The target was the chemotaxis protein CheX from Cohnella, with this sequence: MTTQHIDPFLESASSILGMFQFAPQIGESTKQEKPLTGKEIITVIGVTGHLRGQVYTGMSTDDALRIVSGMMGGASVTEFDDMALSAISELANMICGNAAIHLSQTGVTLDISPPTVITGSGIGVMASKMNMTSVPIHMDGMDGLEICLALEV

The starting nanobody, numbered sequentially along its chain, was: EVQLQASGGGLVQAGGSLRLSCAASGSENGRLTMAWYRQSPGKERELVAKSGTVRPYYADSVKGRFTISNDAAKNTVDLQMNSLKPEDTAVYYCNALVLAVGFFGSDNWDVWGQGTQVTVSS

All structures and binding outcomes described here were predicted in silico from a model of the interface, and none was measured.

Step 1 introduced L99→Y in CDR3, and predicted binding was much weaker than for the parent, the starting design. The leucine had rested against S15, M19 and N98 on the target's helices, whereas the tyrosine variant could not be placed on the target with confidence. A longer, rigid ring ending in a hydroxyl probably did not fit the space between these residues. L99 was retained.

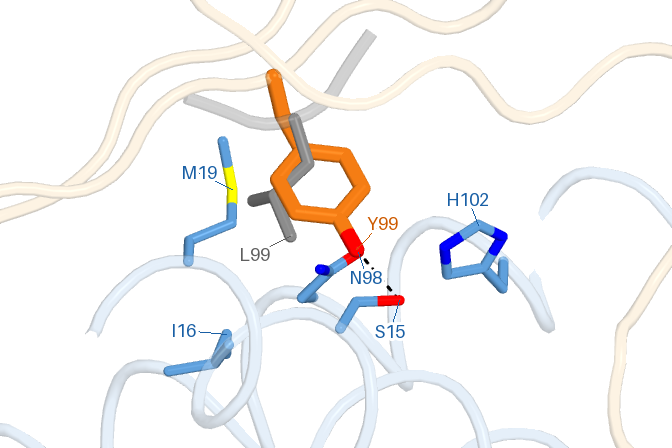
L99→Y is shown near target S15, I16, M19, N98 and H102, with the old side chain in gray, the new one in orange and target residues in blue. The close-ups each come from a single predicted structure, whose polar contacts are dashed; the description keeps to bonds found in a majority of the models.

In step 2, K50→L in CDR2 greatly weakened predicted binding. The lysine had formed hydrogen bonds with the backbone and side chain of target H102 and with target Q105. Leucine is shorter and has no side-chain donor, so it could supply none of these bonds, which may be why no reliable pose emerged. The parent was unchanged.

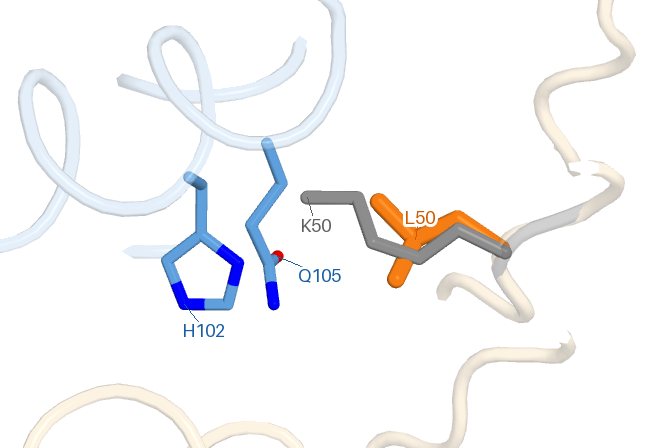
K50→L is shown with target H102 and Q105, the variant superposed on the parent's pose.

Step 3 made the CDR1 substitution G30→V and gave stronger predicted binding. Both glycine and valine only grazed target M19, and elsewhere the binder's V54 lost its contact with target L10, so the contacts did not account for the gain. One possibility is that a β-branched residue restricted a loop that glycine had left flexible. This variant became the parent.

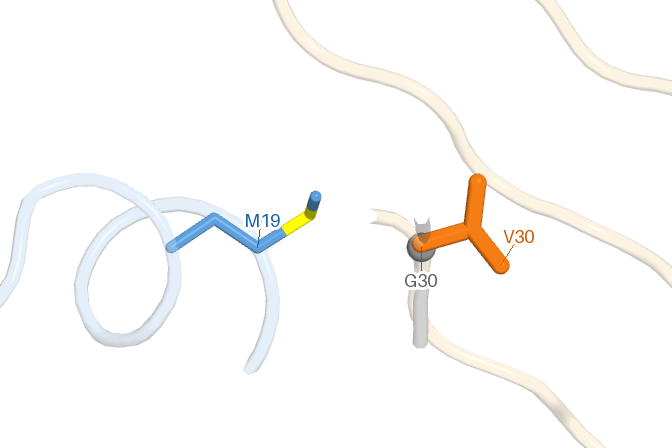
G30→V is shown beside target M19.

With V54→K in CDR2, step 4 left predicted binding much weaker. The valine had lain against target D7 and E11, while its backbone formed a hydrogen bond with E11. Although a lysine might seem a natural partner for two acidic residues, the variant had no dependable bound pose. The compact valine may have let the backbone approach E11 in a way that a long, flexible side chain did not. V54 was kept.

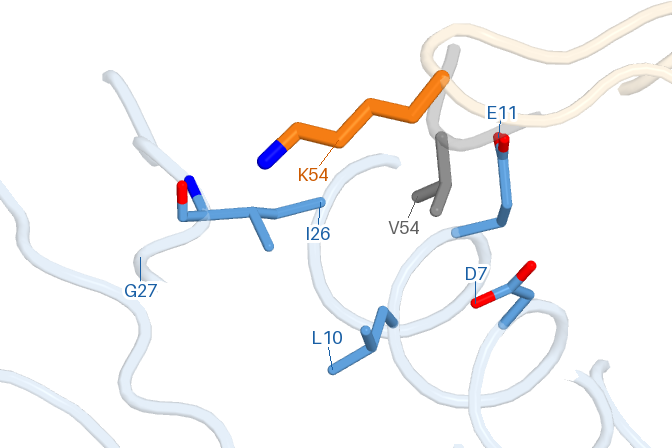
V54→K is overlaid on the parent's pose, near target D7, L10, E11 and I26.

Step 5, G105→V in CDR3, left predicted binding essentially unchanged. The glycine had marginal contact with target E90 and M94, and the valine with M94 alone. Nearby, the binder's F103 gained contact with target M71 and its F104 with target E90, while its R31 lost contact with target G18. Position 105 appeared to lie at the edge of the interface, where extra nonpolar bulk brought no net benefit. The substitution was not carried forward.

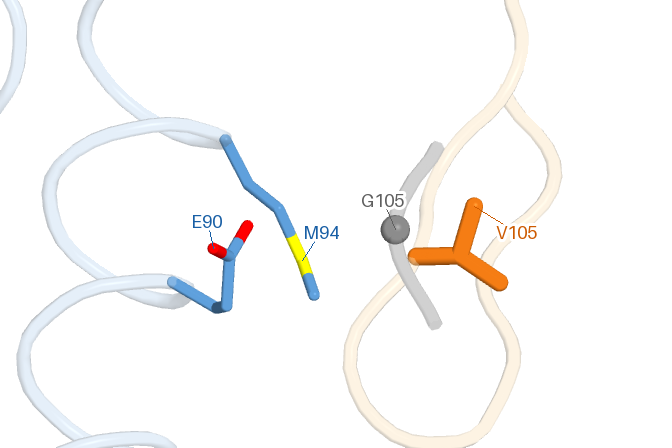
G105→V is shown with target E90 and M94.

Step 6 combined G102→S + S106→A in CDR3, and predicted binding was stronger. The glycine at 102 had only brushed target F20, and the serine brushed both F20 and M94. At 106, alanine lay against target M94 as serine had before it. Removing a hydroxyl beside a methionine may have made a better nonpolar match, and replacing a glycine may have steadied the loop, but neither substitution was tested alone. Both joined V30 in the new parent.

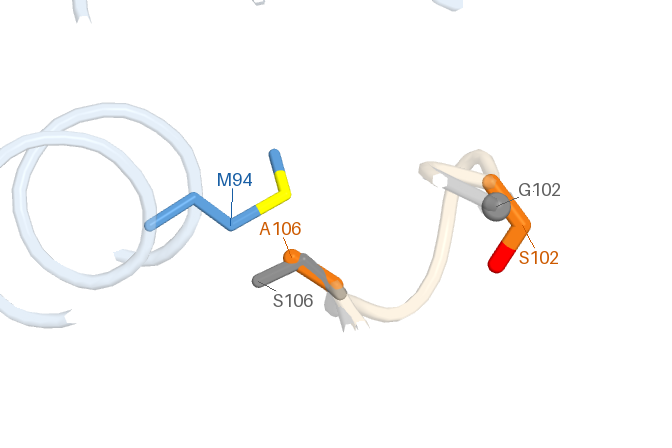
G102→S + S106→A is shown with target M94.

Predicted binding stayed about the same in step 7, which introduced N29→G in CDR1. Asparagine and glycine each made only glancing contact with target M19. The amide side chain therefore seemed to contribute little to the interface. The parent kept N29.

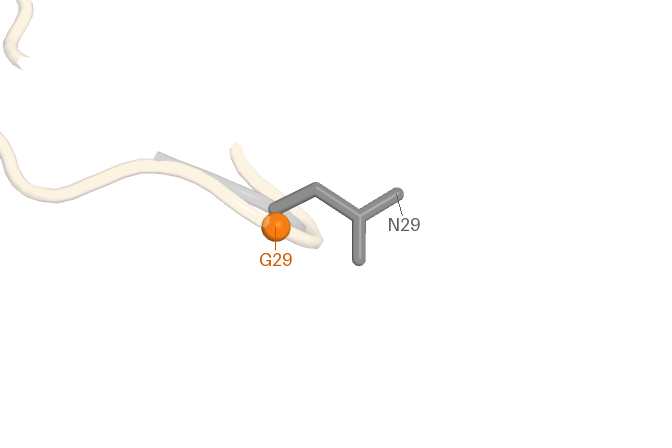
N29→G is shown, with no target residue close enough to be drawn.

In step 8, V101→Y in CDR3 made predicted binding far weaker. The valine had sat among target I16, M19, F20 and M94, a hydrophobic patch well matched to a small aliphatic side chain. With tyrosine, the model found no convincing arrangement of the complex. As at position 99, the likely difficulty was an aromatic ring too large for the available space. V101 remained in place.

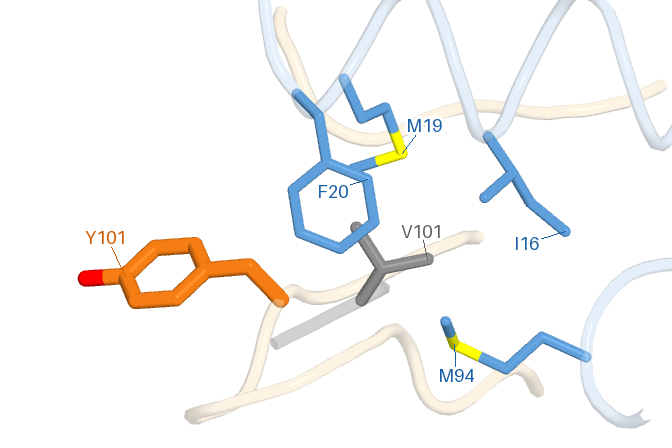
V101→Y is superposed on the parent's pose, among target I16, M19, F20 and M94.

Step 9 paired K50→Y in CDR2 with F103→H in CDR3, as K50→Y + F103→H, and predicted binding was much weaker. In the parent, K50 lay against target H102 and hydrogen bonded to it and to Q105, while F103 covered target M71 and M72. The variant could not be positioned reliably. Tyrosine was unlikely to reproduce the lysine's bonding geometry, and histidine is a more polar partner for methionine than phenylalanine is. The loss agreed with the sensitivity of position 50 in step 2, but the share due to each substitution was unknown. Neither was kept.

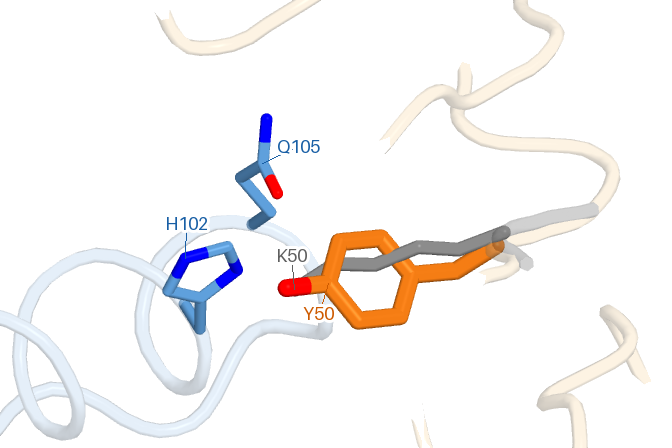
K50→Y is shown with target H102 and Q105, the variant overlaid on the parent's pose.

For step 10, G105→T + N108→Q in CDR3, predicted binding was weaker. The threonine, like the valine tried there earlier, made only slight contact with target M94. The glutamine still lay against target I101 and also touched N98, but it lacked the hydrogen bond that asparagine had made to N98. Elsewhere, the binder's K50 lost its bond to the backbone of target H102 and its V101 lost contact with target I16, although its F104 gained contact with target M71 and M72. An amide one methylene longer may have been poorly placed to bond, but a contribution from the threonine could not be excluded. The parent stood.

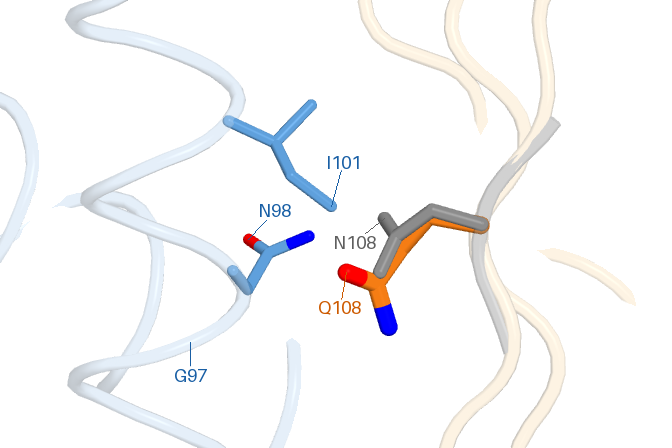
N108→Q is shown with target G97, N98 and I101.

Step 11 returned to CDR2 with V54→E, which sharply weakened predicted binding. In place of the valine's contacts with target D7 and E11 and its backbone bond to E11, there was no trustworthy pose. Repulsion between carboxylates could have contributed. However, lysine had fared as poorly in step 4, so the simpler inference was that this position favored a compact, nonpolar residue over a long one of either charge. V54 was again retained.

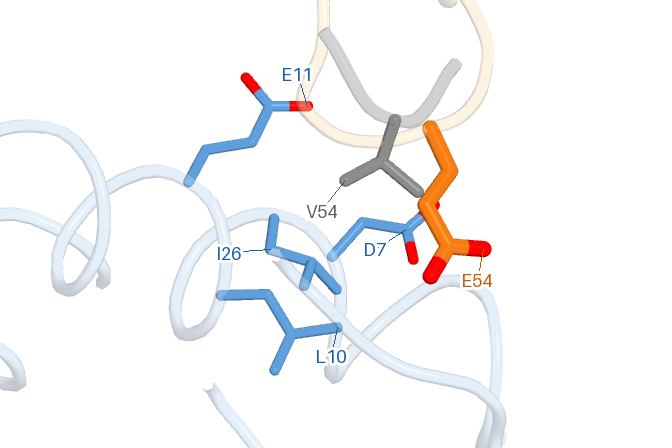
V54→E is superposed on the parent's pose, near target D7, L10, E11 and I26.

In step 12, N29→D in CDR1 gave much weaker predicted binding. Aspartate, like asparagine, made only fleeting contact with target M19, so the contacts offered no explanation. Because glycine had been tolerated here, the cost probably arose from introducing the carboxylate and not from losing the amide, perhaps through an effect on the loop. The substitution was discarded.

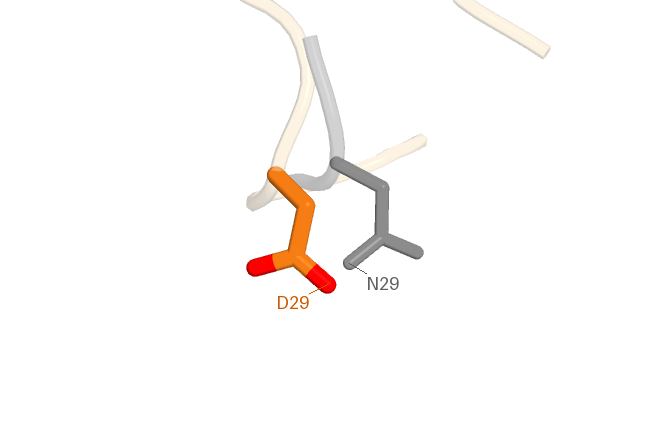
N29→D is shown, with no target residue near enough to appear.

Step 13 made L97→G in CDR3, and predicted binding became far weaker. The leucine had covered target I101 and H102, and without it the binder had no well-defined position on the target. Removing the side chain presumably left a gap over this helix and may also have loosened the base of CDR3. L97 stayed in the parent.

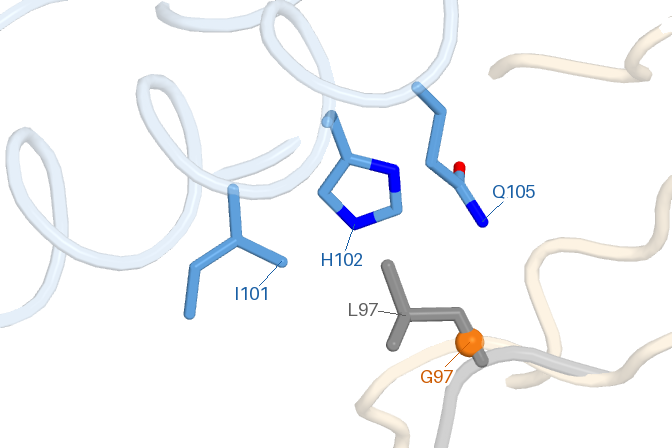
L97→G is overlaid on the parent's pose, with target I101, H102 and Q105.

Step 14 introduced L97→Q + A100→V in CDR3, for which predicted binding was much weaker. The glutamine kept contact with target H102 but not with I101, while position 100 only skimmed target M19 as either alanine or valine. The binder's Y37 lost its hydrogen bond to target Q105, and its R55 no longer lay against target D7. Its R31 gained contact with target S15, and its T53 gained a hydrogen bond to target E11. Together with step 13, this suggested that position 97 needed a hydrophobic side chain able to reach I101, although the effect of A100→V was not separated. Neither substitution was adopted.

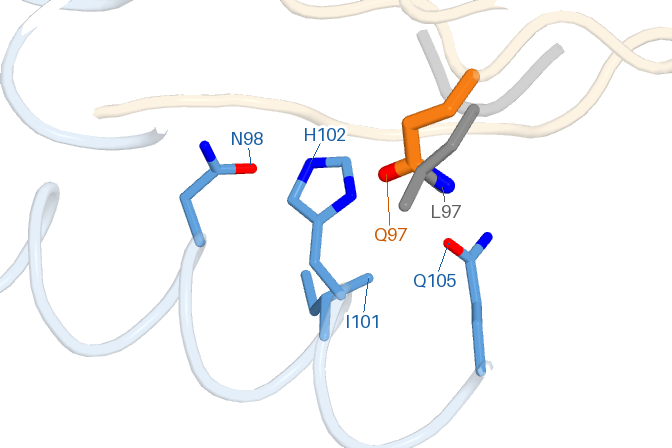
L97→Q is shown with target N98, I101, H102 and Q105.

In step 15, T53→E in CDR2 strengthened predicted binding. In the parent, the threonine had engaged the target only through a backbone hydrogen bond to E11. The glutamate preserved that bond, lay along target E11 and the loop residue I26, and added a hydrogen bond to target S14. Its greater reach and new polar partner apparently outweighed any cost of placing an acid near E11. The substitution was carried forward.

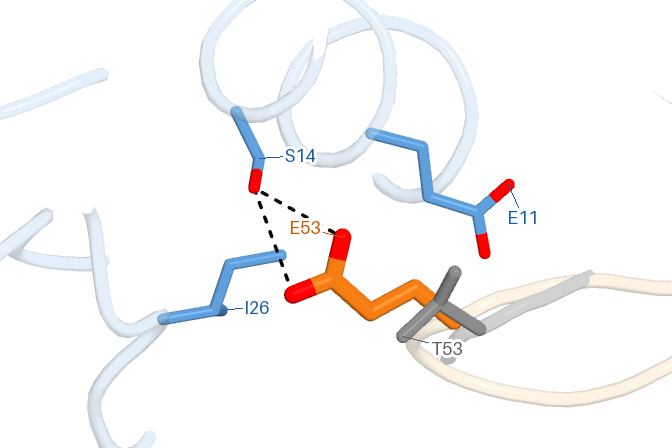
T53→E is shown with target E11, S14 and I26.

The best design overall carried G30→V + T53→E + G102→S + S106→A. Its predicted binding was much stronger than that of the starting design, and its interface was modelled with confidence.

Its sequence was: EVQLQASGGGLVQAGGSLRLSCAASGSENVRLTMAWYRQSPGKERELVAKSGEVRPYYADSVKGRFTISNDAAKNTVDLQMNSLKPEDTAVYYCNALVLAVSFFGADNWDVWGQGTQVTVSS

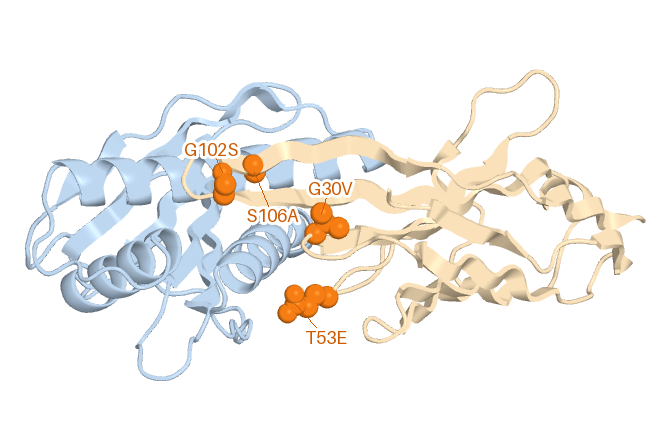
The whole final complex is shown with the target in pale blue, the binder in pale orange and the side chains that differ from the start as orange spheres.

On this largely helical face of CheX, the predictions favored aliphatic CDR3 side chains of closely matched size: L97 on target I101 and H102, L99 on target M19 and N98, and V101 on target I16, M19 and F20. The binder's F103 covered target M71, M72 and A87, and its A106 met target M94, though neither position was varied alone. The favored polar contacts came from a lysine at 50, bonding to target H102 and Q105, and probably from a short amide at 108, bonding to target N98. The binder's Y37 and N95 also bonded to target Q105 but were not tested.

Around target D7 and E11, the predictions favored a compact valine at binder position 54 and a glutamate at 53 that reached target S14 and I26, alongside the untested salt bridge from the binder's R55 to D7. At the edge of the interface, valine was preferred to glycine at binder position 30. The predictions disfavored tyrosine at 99 or 101, loss of the hydrophobic side chain at 97, replacement of the lysine's donor group at 50, a long charged residue at 54 and aspartate at 29.